Scientist: What is the target?

Colleague: A transcription antitermination factor from Enterococcus, or possibly one domain of it. The site spans strands and loops, mixing charged and hydrophobic side chains.

Scientist: The target sequence is MLEDLVIGKKYEVKTKDFQRPFVGEIKEIFEDYVLVEVEHCELIDQEKFKDKAIVKAQQYDIKGPVDEKYFFS

Our starting nanobody, numbered sequentially, is QVQLVESGGGLVQAGGSLRLSCAASGRDVSKFSYGWFRQAQGKEREFVATIGWIDGLTYYTNSVKGRFTISRDDATNTVYLQMNSLKPEDTAIYYCAADIGRAGVLTTSDSGYDYWGQGTQVTVSS

The two are predicted to dock like this:
Amino acid sequence: MLEDLVIGKKYEVKTKDFQRPFVGEIKEIFEDYVLVEVEHCELIDQEKFKDKAIVKAQQYDIKGPVDEKYFFS
Amino acid sequence: QVQLVESGGGLVQAGGSLRLSCAASGRDVSKFSYGWFRQAQGKEREFVATIGWIDGLTYYTNSVKGRFTISRDDATNTVYLQMNSLKPEDTAIYYCAADIGRAGVLTTSDSGYDYWGQGTQVTVSS
Repeated sequence: MLEDLVIGKKYEVKTKDFQRPFVGEIKEIFEDYVLVEVEHCELIDQEKFKDKAIVKAQQYDIKGPVDEKYFFS
Repeated sequence: QVQLVESGGGLVQAGGSLRLSCAASGRDVSKFSYGWFRQAQGKEREFVATIGWIDGLTYYTNSVKGRFTISRDDATNTVYLQMNSLKPEDTAIYYCAADIGRAGVLTTSDSGYDYWGQGTQVTVSS
């Protein structure tokens, strides 16, 4: 849910400036937007965004939480 | 070519305030994003605060949140760092840094800035 965003927690994020969803950490939360640090983005987006760039996102850009570890079998 | 000149540093007692200025000159300086970094003796340079280009977004390192405020005046091409409630741990050379801005993007990495000032010393005594 939108009001469940937590500073320091990682989420899957998709903003219009990115070609693909990326993993971002919430750094600050404001009424109309959040600041998200790019932790990992796909190669197509890495040409434009430097490591640890901080980007503005709307709450609707936050697609859901991401566990730091994923195990698929 | 872009030049950045810091001023406003000095000696101040703990709990005091200083305002640093960074005068920017050169081509397109109103379209730049700016940052303040600091380097204490014997330590690596660390991020302090940044202010974005067109949207005025700001971000601060945790140790200065609530005490420091970055601002910009595009009419004079000057960036400020208002430092309140200063602590001895804030003692450092403070550097202004700049790079061409992108809307909605901030960076906290010193490698993300192409232009640097010469620094101004801030010394906070107990």

What are the comparisons based on?

Colleague: All structures and binding effects are computed, not measured. Each mutant is compared with the parent, the best design so far. Substituted residues are always the binder's, and their partners the target's.

Scientist: What about proline in place of Ala103 and threonine in place of Gly104, in CDR3?

Colleague: Predicted binding is stronger, and this becomes the parent. Position 104 trades a backbone hydrogen bond with Lys56 for a hydrogen bond to Asp17, which suits a hydroxyl. The binder's Asp55 also gains a salt bridge to the target's Lys56. Proline makes no lasting contact but might stiffen the loop, so either substitution could contribute.

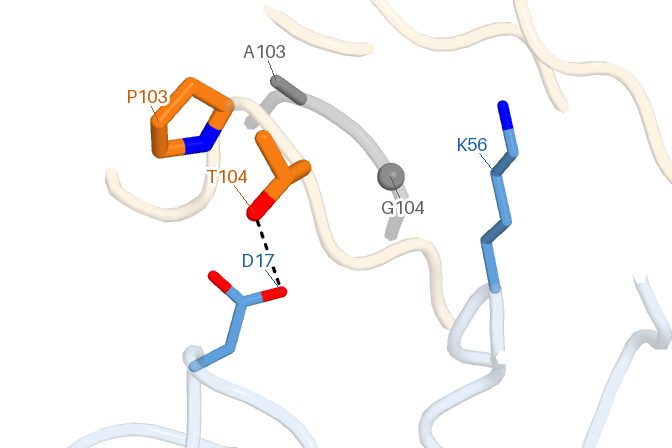
Positions 103 and 104 as proline and threonine near Asp17 and Lys56, with old side chains gray, new ones orange and target residues blue. Dashes in these pictures mark polar contacts in a single prediction; the text follows the consensus of the predictions, so the two can differ.

Scientist: Histidine in place of Leu106 and phenylalanine in place of Tyr113, also in CDR3?

Colleague: That scores far below the parent. Leu106 has a backbone hydrogen bond with Ile54, while Tyr113 only grazes Lys50. The mutant cannot be placed reliably, so the cause is unclear.

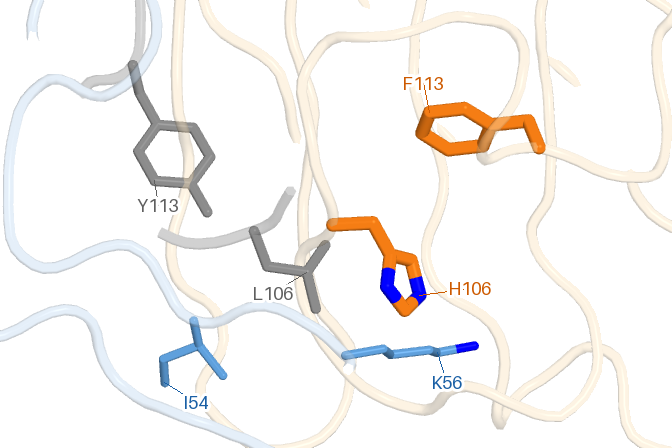
Histidine 106 and phenylalanine 113, with the target's Ile54 and Lys56.

Scientist: Take phenylalanine in place of Leu57 in CDR2, plus arginine in place of Asp99, isoleucine in place of Arg102 and phenylalanine in place of Thr107 in CDR3.

Colleague: The modelled interaction gets much stronger, and all four carry forward. Ile102 gives up arginine's hydrogen bond to the Lys48 backbone and rests against Asp17, Lys48 and Phe49. Phe107 swaps a bond to the Asp51 backbone for packing against Asp51 and Ala53. Phe57 keeps Leu35 and Lys56 but leaves Tyr33, and position 99 stays uninvolved. Added nonpolar contact may explain the gain, though no substitution is isolated.

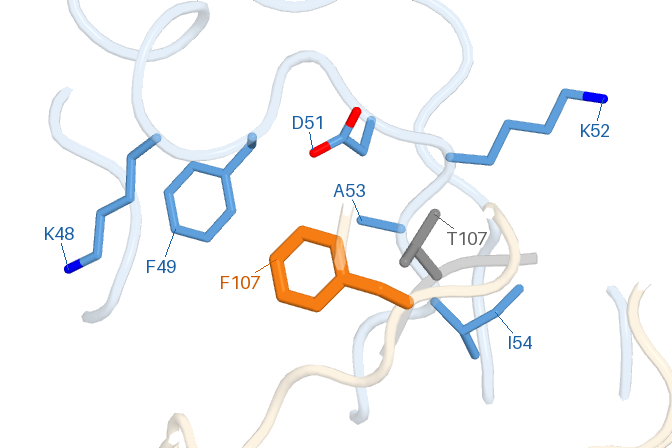
Phenylalanine 107 with target residues including Phe49, Asp51 and Ala53.

Scientist: Glutamine in place of Asp55, in CDR2?

Colleague: It is expected to hurt. The salt bridge to Lys56 becomes a neutral hydrogen bond, suggesting that this lysine prefers a negative partner.

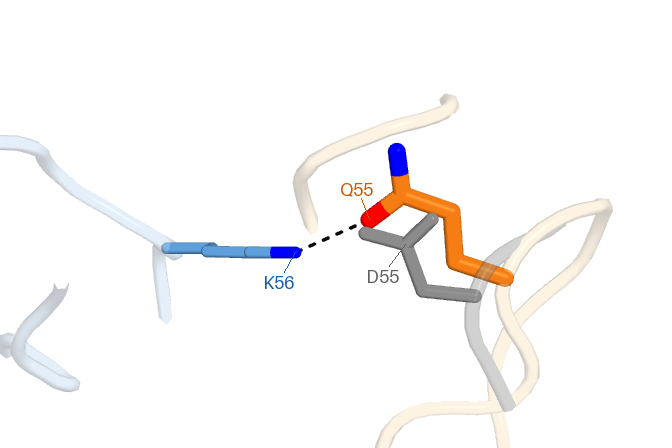
Glutamine 55 beside the target's Lys56.

Scientist: Alanine in place of Thr58 in CDR2, with leucine in place of Val105 in CDR3?

Colleague: Predicted binding is much weaker. Position 58 skims Leu35 either way, while leucine keeps valine's contact with Phe49 and adds the target's Val55. Those contacts don't explain the drop.

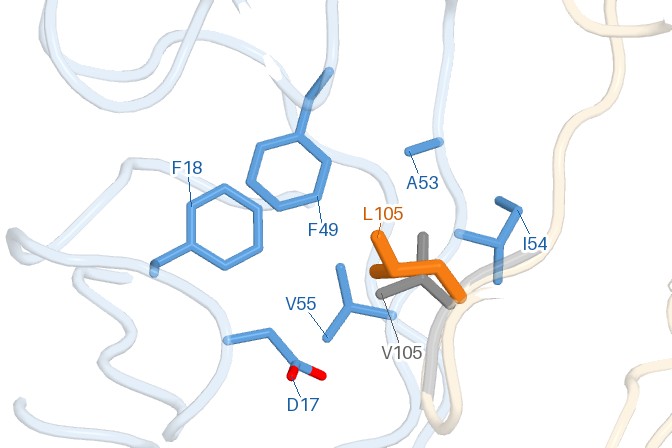
Leucine 105 with target residues including Phe49 and Val55.

Scientist: How about leucine in place of Phe57, arginine in place of Phe107, isoleucine in place of Thr108 and glutamate in place of Ser111?

Colleague: Together they score far below the parent. In CDR3, Arg107 bonds to the backbone of Lys48 and Lys50, but brings positive charge toward lysines. Ile108 loses threonine's hydrogen bonds to Lys52, and Glu111 loses serine's to Asp51. Leu57 shifts from Leu35 to Tyr33, and the salt bridge to Lys56 disappears. Several losses could share the blame.

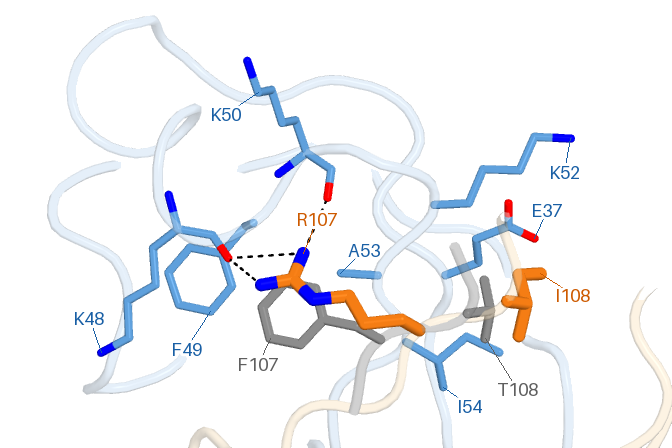
Arginine 107 and isoleucine 108 with target residues including Lys48, Lys50, Lys52 and Ile54.

Scientist: Aspartate in place of Gly112, in CDR3?

Colleague: This is expected to help, and it joins the parent. Glycine hardly reaches Asp51, whereas aspartate lies against Phe49 and Lys50 and hydrogen-bonds to the backbone of Lys50, Asp51 and Lys52. A carboxylate suits backbone NH groups, and the nearby lysines probably welcome its charge. The binder's Ser109 also gains a hydrogen bond to Asp51, while its Phe107 now sits against Phe49 and its Val105 against Ala53.

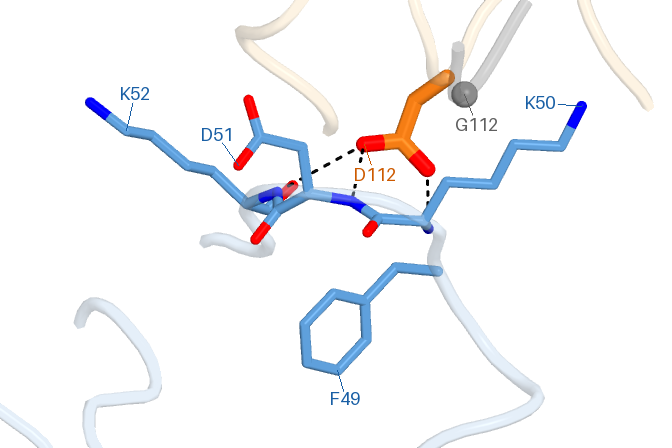
Aspartate 112 beside the target's Phe49, Lys50, Asp51 and Lys52.

Scientist: Within CDR3, tyrosine in place of Ile102, lysine in place of Pro103, glutamate in place of Phe107 and arginine in place of Ser109?

Colleague: The modelled interaction gets much weaker, with no dependable binding arrangement. In the parent these positions meet Asp17, Lys48, Phe49 and Asp51. Putting charges where nonpolar and small residues fit may be costly, but the new contacts are unknown.

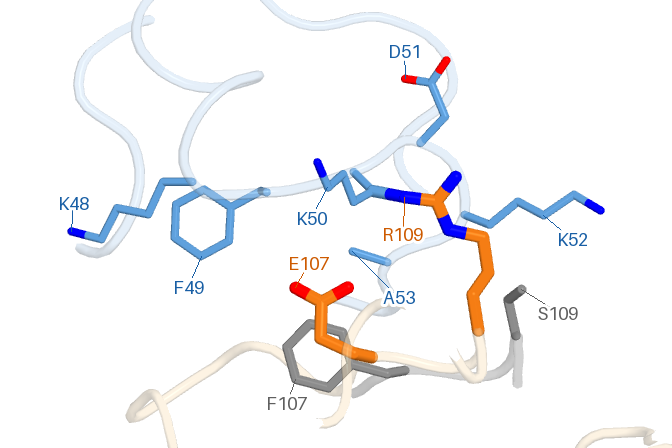
Arginine 109 and glutamate 107 with the target's stretch from Lys48 to Ala53.

Scientist: And leucine in place of Phe57 alone?

Colleague: Predicted binding is about the same, so the parent stays. Leucine keeps Lys56 and exchanges Leu35 for Tyr33, so the ring seems dispensable. The binder's Asp55 also loses its salt bridge, a warning against equating one contact with the outcome.

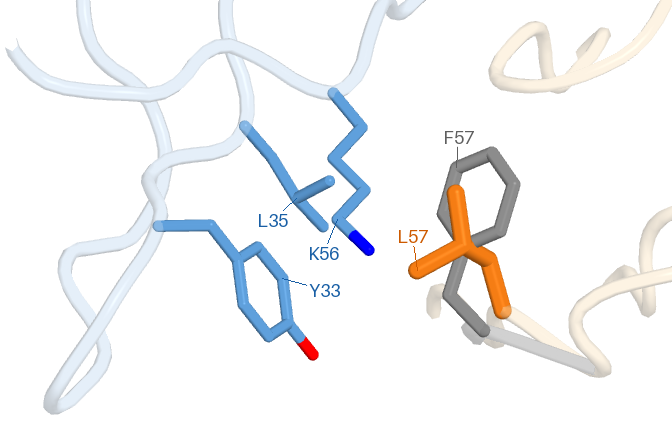
Leucine 57 with the target's Tyr33, Leu35 and Lys56.

Scientist: Serine in place of Phe32 in CDR1, and serine in place of Trp53 in CDR2?

Colleague: The mutant scores level with the parent and isn't kept. Neither position consistently touches the target, before or after, which probably explains the tolerance.

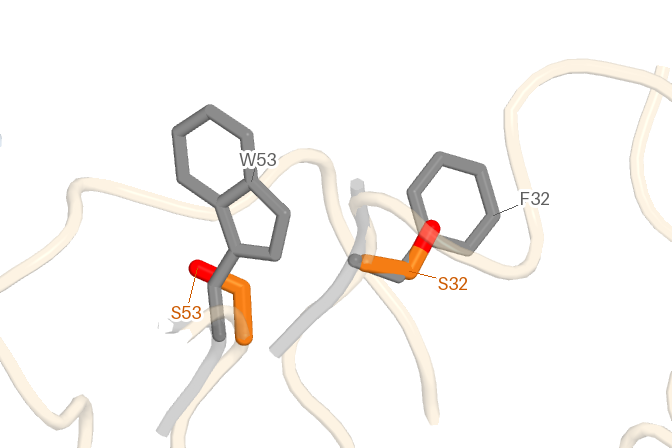
Serines 32 and 53, with no target residue close enough to draw.

Scientist: Glutamine in place of Tyr59 in CDR2, and glutamate in place of Asp114 in CDR3?

Colleague: The pair is expected to hurt badly, and the mutant's placement is uncertain. Tyr59 covers Glu28, Leu35 and Ile54, while Asp114 forms a salt bridge with Lys50. Removing the broad ring or lengthening the acid could each be responsible.

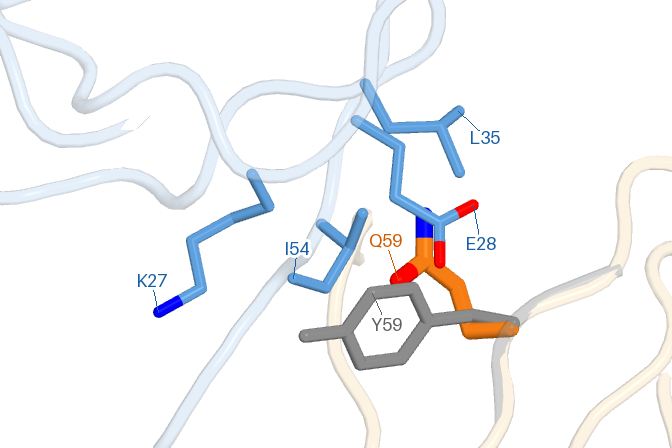
Glutamine 59, laid onto the parent's pose, with the target's Lys27, Glu28, Leu35 and Ile54.

Scientist: Suppose we put arginine in place of Ile102, glycine in place of Thr104, threonine in place of Phe107 and glycine in place of Asp112.

Colleague: Predicted binding is far weaker with these starting residues restored. Positions 102 and 104 let go of Asp17, position 107 trades Phe49 for a bond to the Asp51 backbone, and Gly112 loses aspartate's hydrogen bonds. That supports their value as a group.

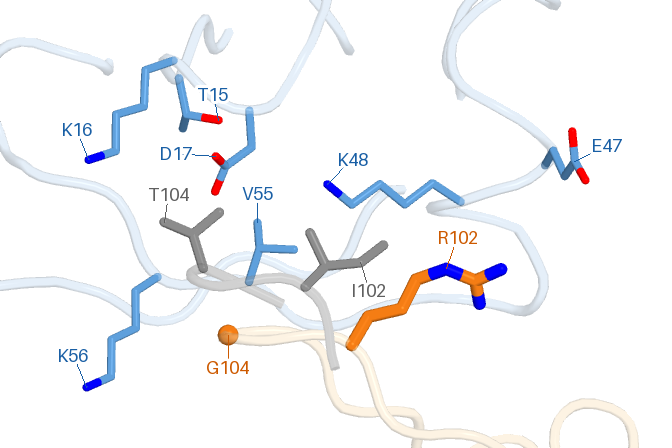
Glycine 104 and arginine 102 with target residues including Asp17, Lys48 and Lys56.

Scientist: Threonine in place of Tyr59, valine in place of Leu106, leucine in place of Phe107 and serine in place of Asp112?

Colleague: This scores far below the parent. Thr59 only brushes Leu35 and Ile54, and Ser112 lacks aspartate's bonds to the target backbone. Leu107 moves from Phe49 to Ala53, while Val106 preserves the backbone bond with Ile54. The shrunken contacts at 59 and 112 are plausible causes.

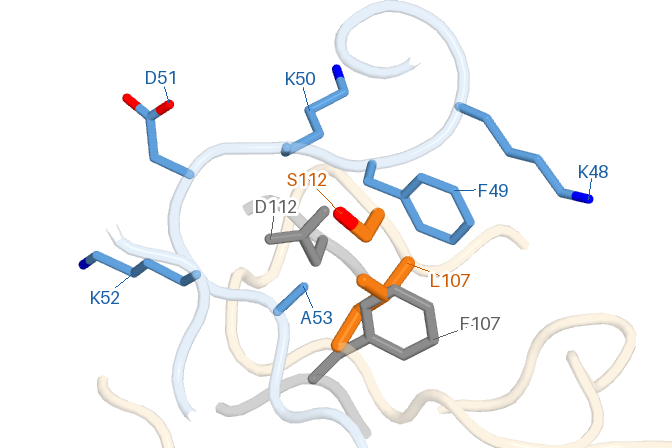
Serine 112 and leucine 107 with the target's stretch from Lys48 to Ala53.

Scientist: Isoleucine in place of Val105, with threonine in place of Asp112?

Colleague: The modelled interaction weakens sharply. Ile105 meets Phe49 instead of Ala53, and Thr112 merely leans on Asp51, without the backbone bonds. Losing aspartate probably matters, although both mutants with a larger residue at 105 fare poorly.

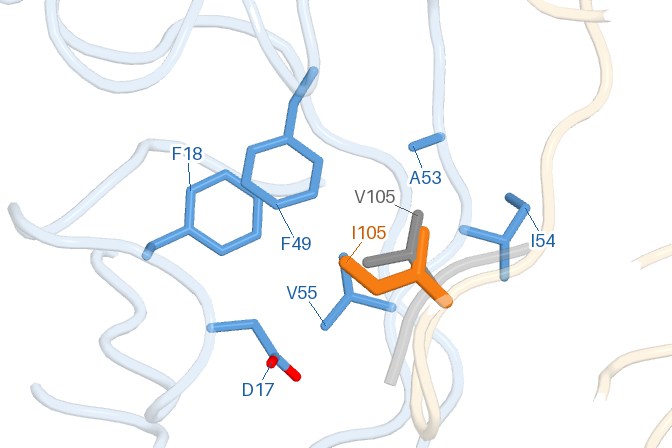
Isoleucine 105 with target residues including Phe49, Ala53 and Val55.

Scientist: Glutamate in place of Ser111 by itself?

Colleague: Predicted binding is essentially unchanged, and the parent keeps serine, which grazes Lys50 and Asp51. Glutamate lies against Asp51 despite their like charges; perhaps the added contact offsets the repulsion.

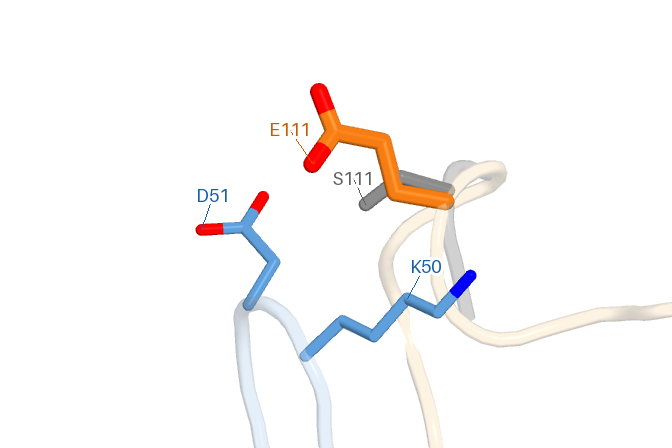
Glutamate 111 near the target's Lys50 and Asp51.

Scientist: Isoleucine in place of Ser109, in CDR3?

Colleague: It scores below the parent. Isoleucine cannot supply serine's hydrogen bond to Asp51 and settles against Lys52. The binder's Phe107 and Asp112 also lose Phe49, suggesting that the loop shifts.

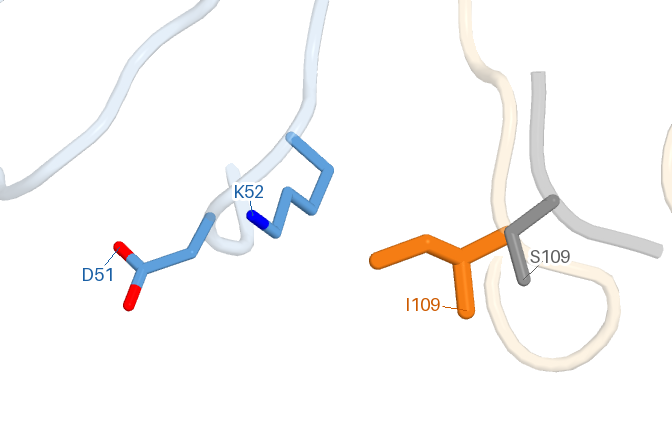
Isoleucine 109 near the target's Asp51 and Lys52.

Scientist: Asparagine in place of Ser109?

Colleague: Predicted binding is much weaker. Asparagine bonds to the backbone of Asp51 instead of its side chain, and the binder's Thr104 loses part of its hold on Asp17. Polarity alone seems insufficient; serine's small size may matter too.

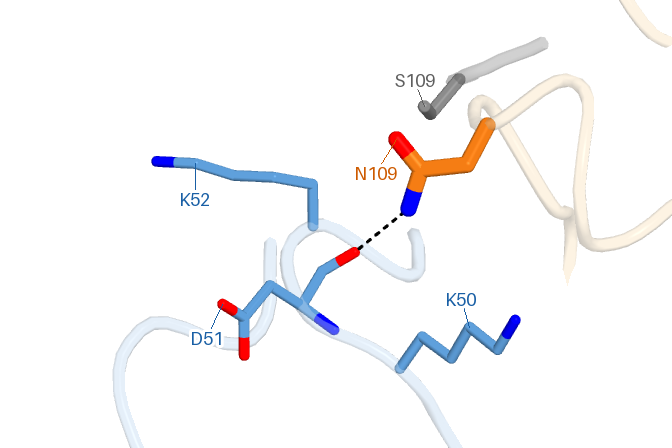
Asparagine 109 with the target's Lys50, Asp51 and Lys52.

Scientist: Threonine in place of Asp55, and serine in place of Thr108?

Colleague: That is expected to hurt greatly. Thr55 no longer engages Lys56, and Ser108, lacking threonine's methyl group, only skims Ile54 and Lys52. Either loss could contribute.

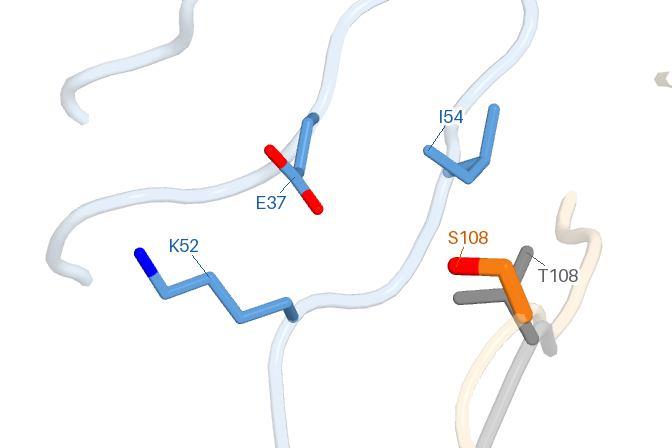
Serine 108 with the target's Glu37, Lys52 and Ile54.

Scientist: Which design comes out best?

Colleague: The parent with Phe57, Arg99, Ile102, Pro103, Thr104, Phe107 and Asp112. Its predicted binding is much stronger than the starting design's, and its interface is modelled with confidence.

Its sequence is QVQLVESGGGLVQAGGSLRLSCAASGRDVSKFSYGWFRQAQGKEREFVATIGWIDGFTYYTNSVKGRFTISRDDATNTVYLQMNSLKPEDTAIYYCAARIGIPTVLFTSDSDYDYWGQGTQVTVSS

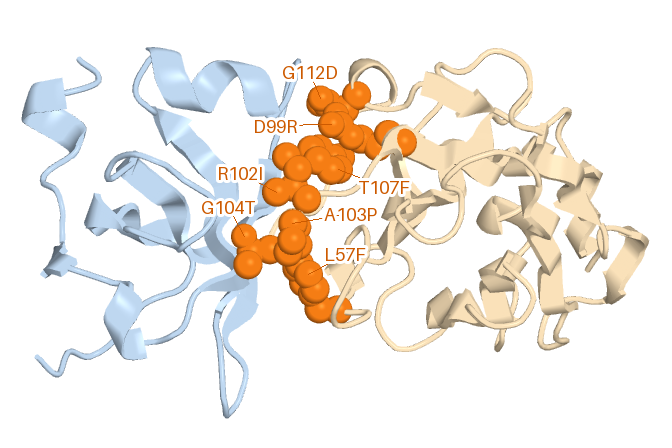
The final complex, with the target pale blue, the binder pale orange and side chains that differ from the start as orange spheres.

Scientist: So what does this target want from a binder?

Colleague: The predictions favor a CDR3 that grips the target's loop from Phe49 to Lys52. The clearest evidence is for aspartate at 112, bonding to that backbone, and serine at 109, bonding to Asp51. Aspartate at 55, facing Lys56, is also preferred over glutamine.

Grouped substitutions suggest keeping Thr104 at Asp17, nonpolar Ile102 and Phe107 against Lys48 and Phe49, compact Val105 at Ala53, and Tyr59 and Thr108 over Ile54. The binder's Leu106 bonds to the Ile54 backbone, and its Asp114 and framework Lys65 pair with the target's Lys50 and Glu28.

Binder positions 32, 53, 57 and 111 tolerate the substitutions tried. The predictions argue against enlarging 109 or removing the acids at 55 and 112, and more tentatively against enlarging 105, charging 107 or losing the ring at 59.